# How an antibody Fv meets a YhcH/YjgK/YiaL family protein

The starting design was an antibody Fv modelled against a YhcH/YjgK/YiaL family protein from Opitutaceae, where it sat mostly on surface loops. All structures and binding effects described here are computed predictions, not experimental findings.

Target sequence: MIFDTLANARRYAGLHPGFDASFDYLRRFDHATPDGRHDIDGDRIYALVQSYETRPAEAPDKFFETHRRYIDIQYLVAGEEAIPCVPAARLTTQQTYDAQRDLLLYTDCMHETPALSEFCPGDFAIYFPEDAHKPGCTLRPGHSANVRKIVIKIAV

Starting design: VH: QVQLQQWGAGLLKPSETLSLTCAVYGGSFSRAFFSWIRQPPGKGLEWIGEIGYRGTTYYNPSLKSRVTISVDTSKNQFSLKLSSVTAADTAVYYCAREARLKSGEIESNWGQGTLVTVSS VL: DVVMTQSPLSLPVTPGEPASISCRSSQSLEDFSELLRLDWYLQKPGQSPQLLIYLESNRLSGVPDRFSGSGSGTDFTLKISRVEAEDVGVYYCMQTLKFNRTFGQGTKVEIK

Predicted starting complex, target first:
Amino acid sequence: MIFDTLANARRYAGLHPGFDASFDYLRRFDHATPDGRHDIDGDRIYALVQSYETRPAEAPDKFFETHRRYIDIQYLVAGEEAIPCVPAARLTTQQTYDAQRDLLLYTDCMHETPALSEFCPGDFAIYFPEDAHKPGCTLRPGHSANVRKIVIKIAV
Amino acid sequence: QVQLQQWGAGLLKPSETLSLTCAVYGGSFSRAFFSWIRQPPGKGLEWIGEIGYRGTTYYNPSLKSRVTISVDTSKNQFSLKLSSVTAADTAVYYCAREARLKSGEIESNWGQGTLVTVSS
Amino acid sequence: DVVMTQSPLSLPVTPGEPASISCRSSQSLEDFSELLRLDWYLQKPGQSPQLLIYLESNRLSGVPDRFSGSGSGTDFTLKISRVEAEDVGVYYCMQTLKFNRTFGQGTKVEIK
């Protein structure tokens, strides 16, 4: 898992051939772009522009998740968000892998303290298939924030 | 096993404060969320708000200025206060608990309900 | 607020026959992880509501397998494969996409 600001993204570009195009998309992002899917390189690299409310990380309906076919670059456009992260090997699966969604859900590990990334606009994280992450969590207790996020999906 | 018992005054005059308490028996108070839901007579359900086991609250925006939900962890209880009541607040009020077990299963438990009538 | 609309509002049934309840939301209930944030409740006569199905299709432990949920986007269905007498009551859908949860108006299932 990587957490940094977009100004520093260049140091990670060599980790995957899709990262340069992904970081270029983030730097050129037009805030008038509508929510939804925007292709960067077909199904190999695409962006999901999303808007949602944050929820408490400890809520029973919040899950850690992983993806098998894609790497996530999650970039905060507006608002605030916390994303806990734990190595997936330390968690128990909630359901079987959903190949249509490229999604595997996990229950919380009650004895693990996750690494916490606290996002401001301009921050990004990279989640690899082994990184169980819980997106959409409230950063400040009692403050459900409206978030605008870009999730870039990059084929492993 | 997990049971919720609720109590409080059932008859109020306009402008009074509704006050209800809910006790949790036989289940973990930790790692649970507690909510209040109401049902006006002959009508559907309305979510009032919730409080997490760590004390963080979330309220229905239409009620937020009048609602307080709190916990007393020493007694395994949580409560609802709704200020400045009117006849429109007449409803059956339910307390509810939701938790995720170590197995990954969801537990969902509701109190028996308390009819609160606000006189005209 | 997300508006939840149920149909039918009244559903007379014969025991042993299937039943189907529809719920429609004013906006997609698909969250950022593509989970469908829709729950189903049953309120039996004289009782408190009880959760049957969470996240569109997951039965709560102890809920009979004759209950099933399905849906996509804004359209959701609760099915009862063979109605039993104890299945009578009012069924509610509830969206959990927003922290401010909202319910459908209810579907009353009764023996005809």

The prefixes H: and L: mark the antibody's heavy and light chains, and residues without a prefix belong to the target. Numbering is sequential along each chain and follows no antibody scheme.

The heavy chain covered the target loop from P56 to P60 and reached out to M110 and P141. The light chain paired L:R37 with D61, laid CDR-L1 across Y52, E65, L105 and P135, and set CDR-L3 beside E53 and R55. Each new design was built on and compared with the reference, meaning the best design so far.

## The acidic residues E58, D61 and E65

Our model suggested that H:R54Y hindered recognition of the target. The arginine in CDR-H2 had only grazed E58, and the tyrosine found no stable partner. Neighbouring H:Y53 also lost its contact with E58, although H:R100 gained a salt bridge to D108. A positive charge near this glutamate may have been useful even without close contact.

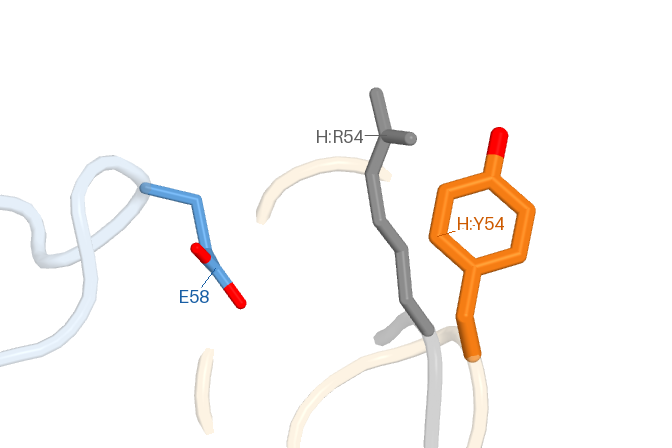
H:R54Y beside target E58, with the old side chain in gray, the new one in orange and the target in blue. Dashes in these pictures mark polar contacts in a single prediction; the text follows the consensus of the predictions, so the two can differ.

The predicted consequence of L:R37Y/L:F99Y was weakened binding. L:R37 had formed a salt bridge with D61 and a hydrogen bond to its backbone, whereas tyrosine merely rested against it. L:Y99 kept the phenylalanine's contacts with E53 and S144. The lost charge pair was the likelier cause, though the edits were not separated.

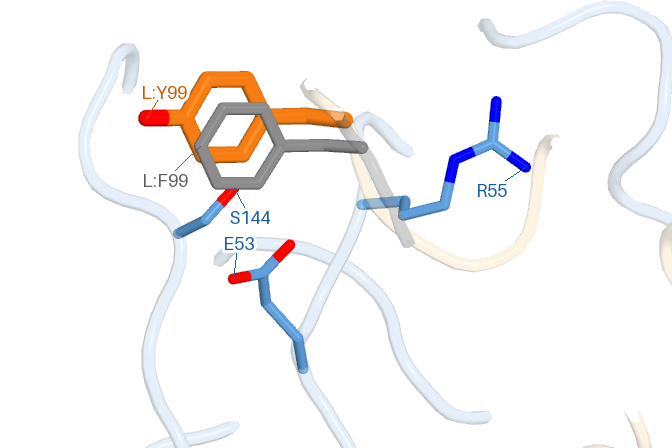
L:F99Y with target E53, R55 and S144.

Binding with L:S33E/L:L36F worsened sharply in the model. The small serine had hydrogen-bonded to E65. Glutamate reached K62 for a salt bridge, but also pressed a negative charge against E65, which plausibly cost more than the bridge returned. Position L:36 only brushed target R101 with either side chain.

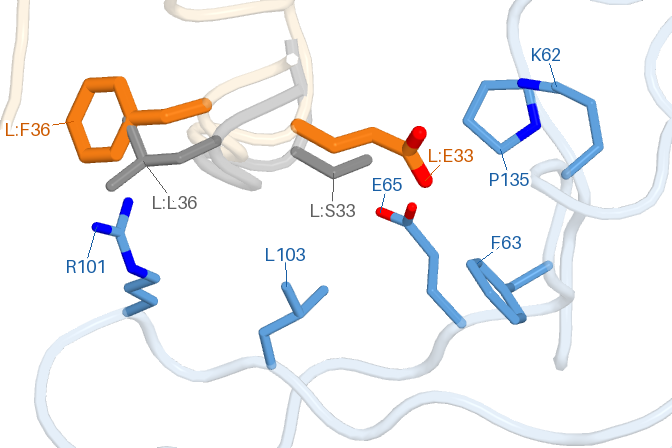
L:S33E/L:L36F among target K62, F63, E65, R101, L103 and P135.

## Around D61 and R55

The model suggested that L:R37H/L:R101D greatly hindered recognition. On paper, the aspartate fixed a problem, replacing a positive charge beside target R55 with a salt bridge. Histidine, however, hydrogen-bonded to D61 without the arginine's salt bridge or backbone bond, and CDR-H3 lost packing against P60 and M110. The new charge pair apparently could not make up for these losses.

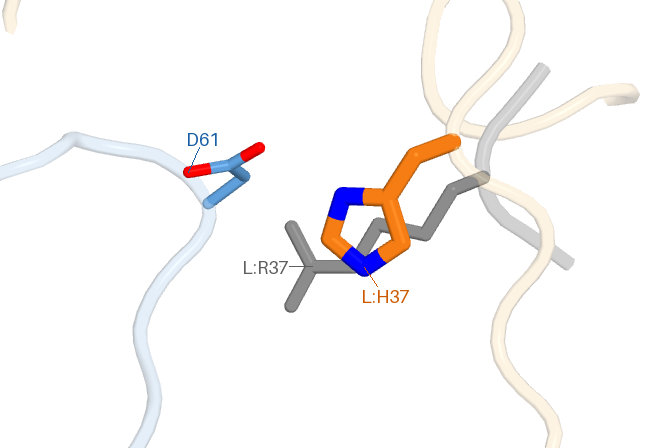
L:R37H next to target D61.

The computed consequence of L:L97G/L:R101Q was much weaker binding. Glutamine removed the like charge near R55 but scarcely touched that residue, glycine gave up the leucine's faint contact with it, and H:K102 came away from M110. These modest changes did not readily explain so large a drop. Glycine may have loosened CDR-L3, or L:R101 may have had a structural role.

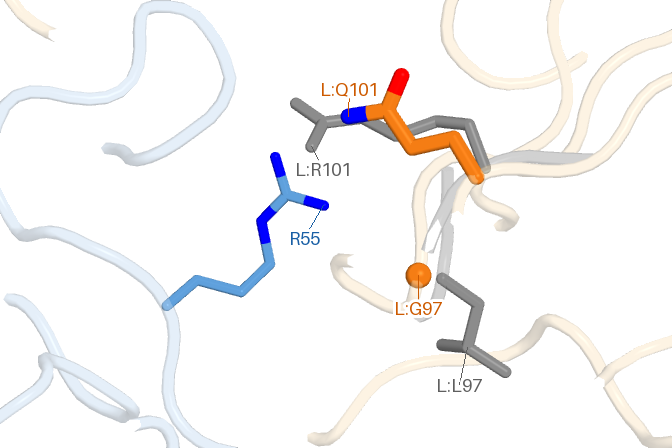
L:L97G/L:R101Q around target R55.

Binding with L:R37L was predicted to worsen severely. The complex could no longer be placed reliably, so there were no new contacts to read. Leucine can offer D61 neither a charge nor a side-chain hydrogen bond. This single edit supported the idea that losing L:R37 had also hurt the tyrosine and histidine designs.

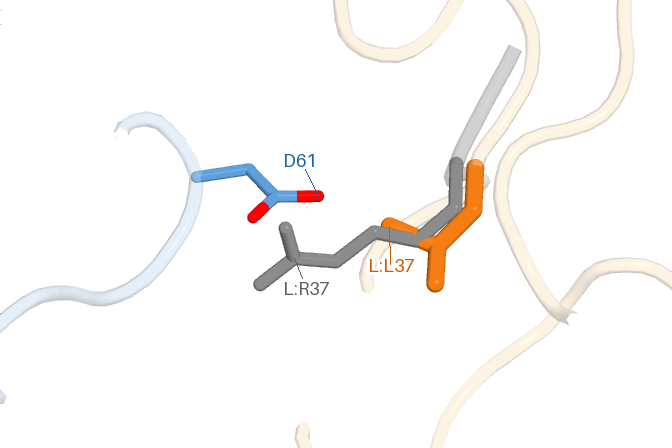
L:R37L and target D61.

## Nonpolar surfaces at L105 and P60

Our model suggested that L:L35Y strongly hindered recognition. The leucine had nestled against target L103 and L105, a natural match of aliphatic side chains. With tyrosine, no dependable binding arrangement emerged. Its longer, polar-tipped ring may simply not have fitted.

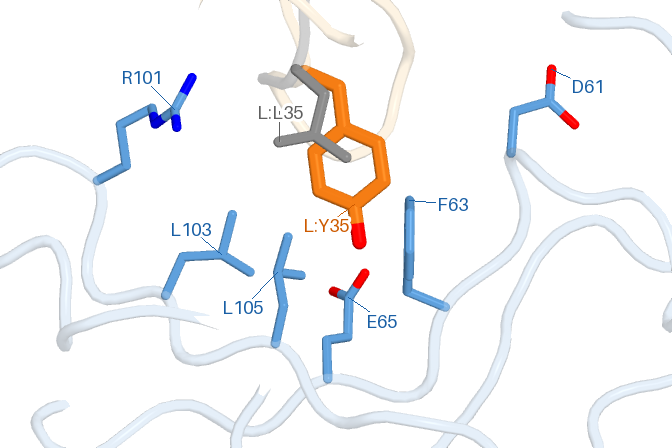
L:L35Y amid target D61, F63, E65, R101, L103 and L105.

For H:F33G/H:E98A, the expected consequence was weakened binding. H:F33 had lain across P56, E58, A59 and P60, and H:E98 had leaned on P60. The smaller replacements hardly reached that proline, and contacts with G142 and E53 fell away elsewhere. Aromatic rings stack well on prolines, so the missing ring was a reasonable suspect, though either edit could have contributed.

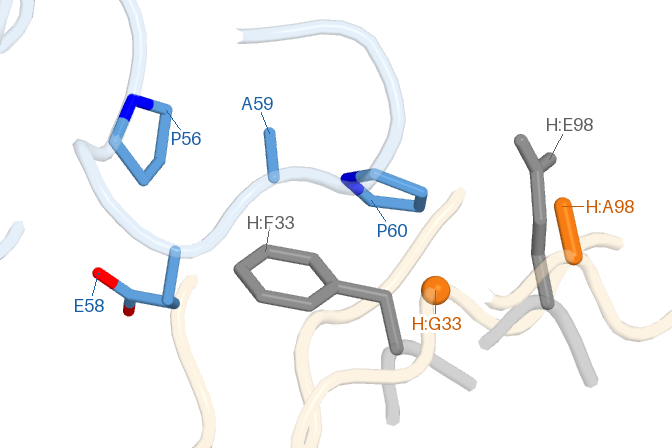
H:F33G/H:E98A facing target P56, E58, A59 and P60.

## Contacts at R101, P141 and Q95

Predicted binding with L:E34I/L:T96A held about level. Both positions hydrogen-bonded through their own backbones, L:34 to target R101 and L:96 to R55, and both bonds survived. Isoleucine also lay against R101 much as glutamate had. With no clear gain, the starting design remained the reference.

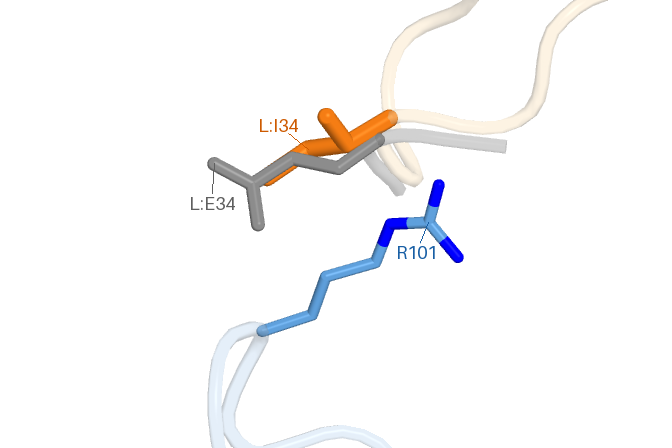
L:E34I alongside target R101.

The model suggested that H:T56D/L:E34G enhanced recognition. H:D56 kept the contact with P141 and added G142, despite sitting near the like-charged E58. L:G34 shed the side-chain packing on target R101 but kept the backbone bond, and the backbone of H:G104 gained a hydrogen bond to Q94. The Fv may have settled more comfortably, but neither edit could be credited alone. Both were carried into the new reference.

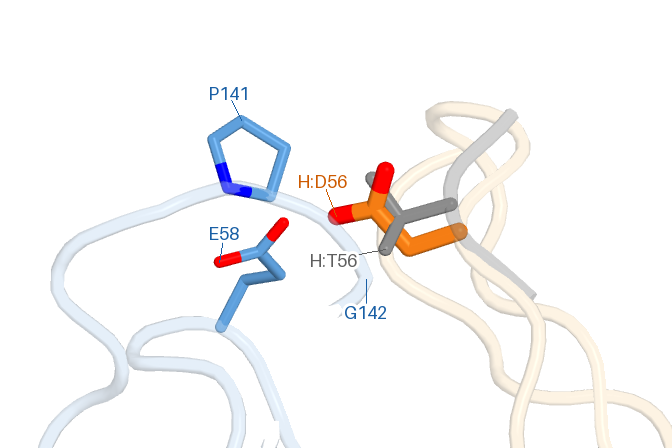
H:T56D near target E58, P141 and G142.

The modelled consequence of L:N58Q was essentially preserved binding. Asparagine in CDR-L2 had hydrogen-bonded to Q95, while the longer glutamine only skimmed it. The backbone bond from L:F99 to E53 also disappeared. Neither bond seemed decisive here, and the edit was not kept.

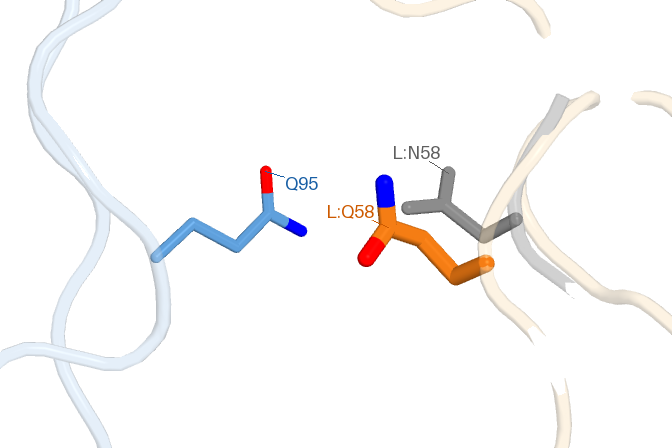
L:N58Q beside target Q95.

## From E53 to P60, and the loop at P141

Binding with H:A99I/L:F99Y improved in the prediction. Little changed at the edited sites: H:99 still only grazed P60, and L:Y99 made the familiar contacts with E53 and S144. Next to the new isoleucine, H:R100 traded its hydrogen bond to Q94 for one to the K62 backbone and a salt bridge with D108, while approaching the positive K134. L:L35 lost touch with L103. The gain may have been indirect, and the pair joined the reference.

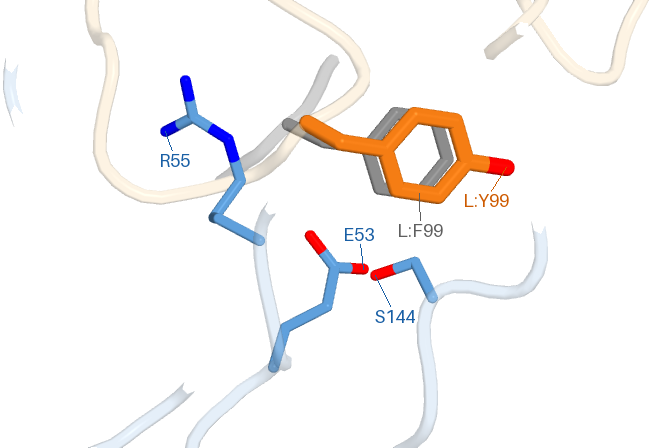
L:F99Y against target E53, R55 and S144.

Our model suggested that H:D56V did not appreciably affect recognition. Valine still rested on P141 and removed the like charge near E58, so an acid seemed unnecessary here. H:R100 also lost its recent contacts with K62, D108 and K134, which cast doubt on them as the explanation for the preceding gain. The reference kept H:D56.

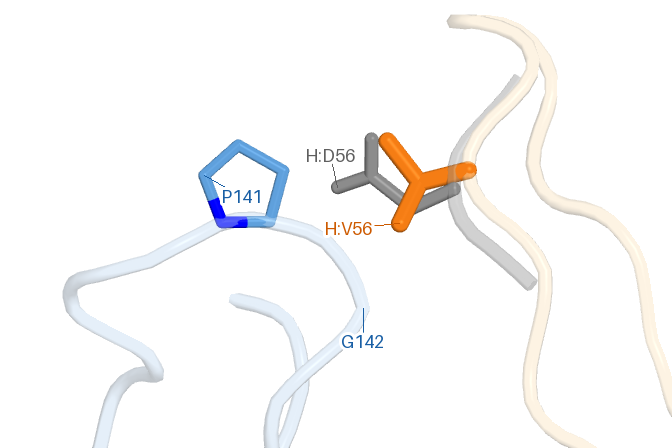
H:D56V with target P141 and G142.

For H:F33W, the predicted consequence was roughly unchanged binding. Tryptophan covered P56, A59 and P60 and added a hydrogen bond to the E58 backbone, while H:Y53 lost its packing on E58 and L:Y99 its packing on E53. This surface appeared to accept either aromatic ring, and phenylalanine stayed.

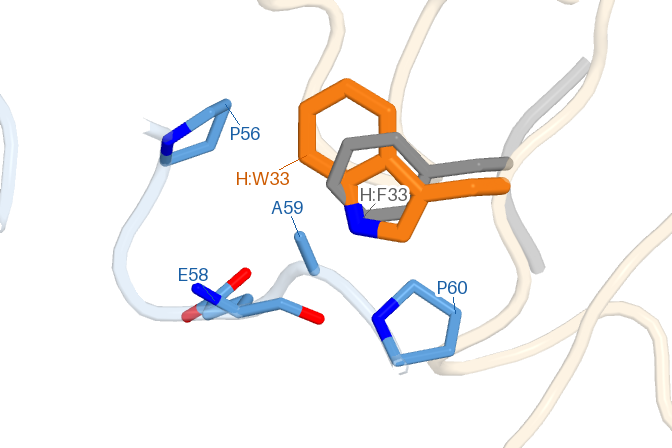
H:F33W over target P56, E58, A59 and P60.

## The patch at Y52 and P135

Binding with L:F32P was computed to improve. Proline retained the backbone hydrogen bond to Q50 and the packing against Y52 and P135, giving up only G136. Since nothing was added, contacts alone did not explain the gain. Proline restricts the backbone and may have held CDR-L1 in a suitable shape while still offering Y52 a nonpolar ring. The edit was carried forward.

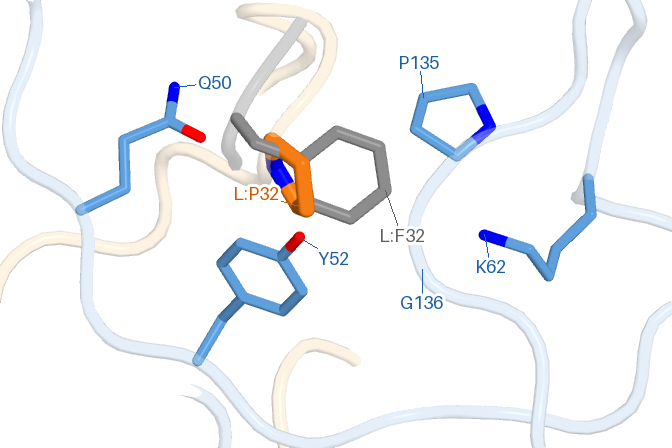
L:F32P among target Q50, Y52, K62, P135 and G136.

## The whole interface

The best design overall combined H:T56D/H:A99I with L:F32P/L:E34G/L:F99Y. Its predicted binding was far better than that of the starting design, and its interface was modelled with confidence.

Final design: VH: QVQLQQWGAGLLKPSETLSLTCAVYGGSFSRAFFSWIRQPPGKGLEWIGEIGYRGDTYYNPSLKSRVTISVDTSKNQFSLKLSSVTAADTAVYYCAREIRLKSGEIESNWGQGTLVTVSS VL: DVVMTQSPLSLPVTPGEPASISCRSSQSLEDPSGLLRLDWYLQKPGQSPQLLIYLESNRLSGVPDRFSGSGSGTDFTLKISRVEAEDVGVYYCMQTLKYNRTFGQGTKVEIK

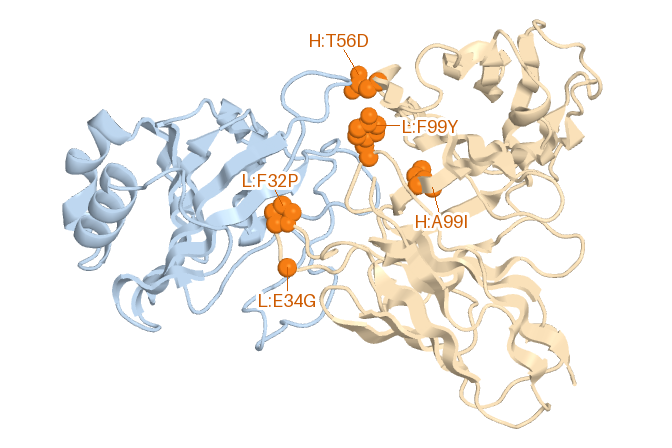
The final complex, with the target in pale blue, the binder in pale orange and the side chains that differ from the start as orange spheres.

The predictions favored a binder that complemented the target's acidic residues. That meant arginine at L:37 for D61 above all, a small hydrogen-bonding residue at L:33 for E65, and arginine at H:54, which formed a salt bridge with E58 in the final model. For packing, they favored an aromatic ring at H:33 over P56 to P60, leucine at L:35 against L105, and proline at L:32 against Y52 and P135. H:56 and the backbone-bonded L:34 accepted varied side chains, with aspartate and glycine favored as a pair, as were H:I99 and L:Y99.

The predictions argued against replacing L:R37, putting tyrosine at L:35 or H:54, bringing an acid up to E65, or stripping away the side chains over P60. Neither design that removed the apparent repulsion between L:R101 and target R55 came out ahead, although each carried a second edit that could have been responsible.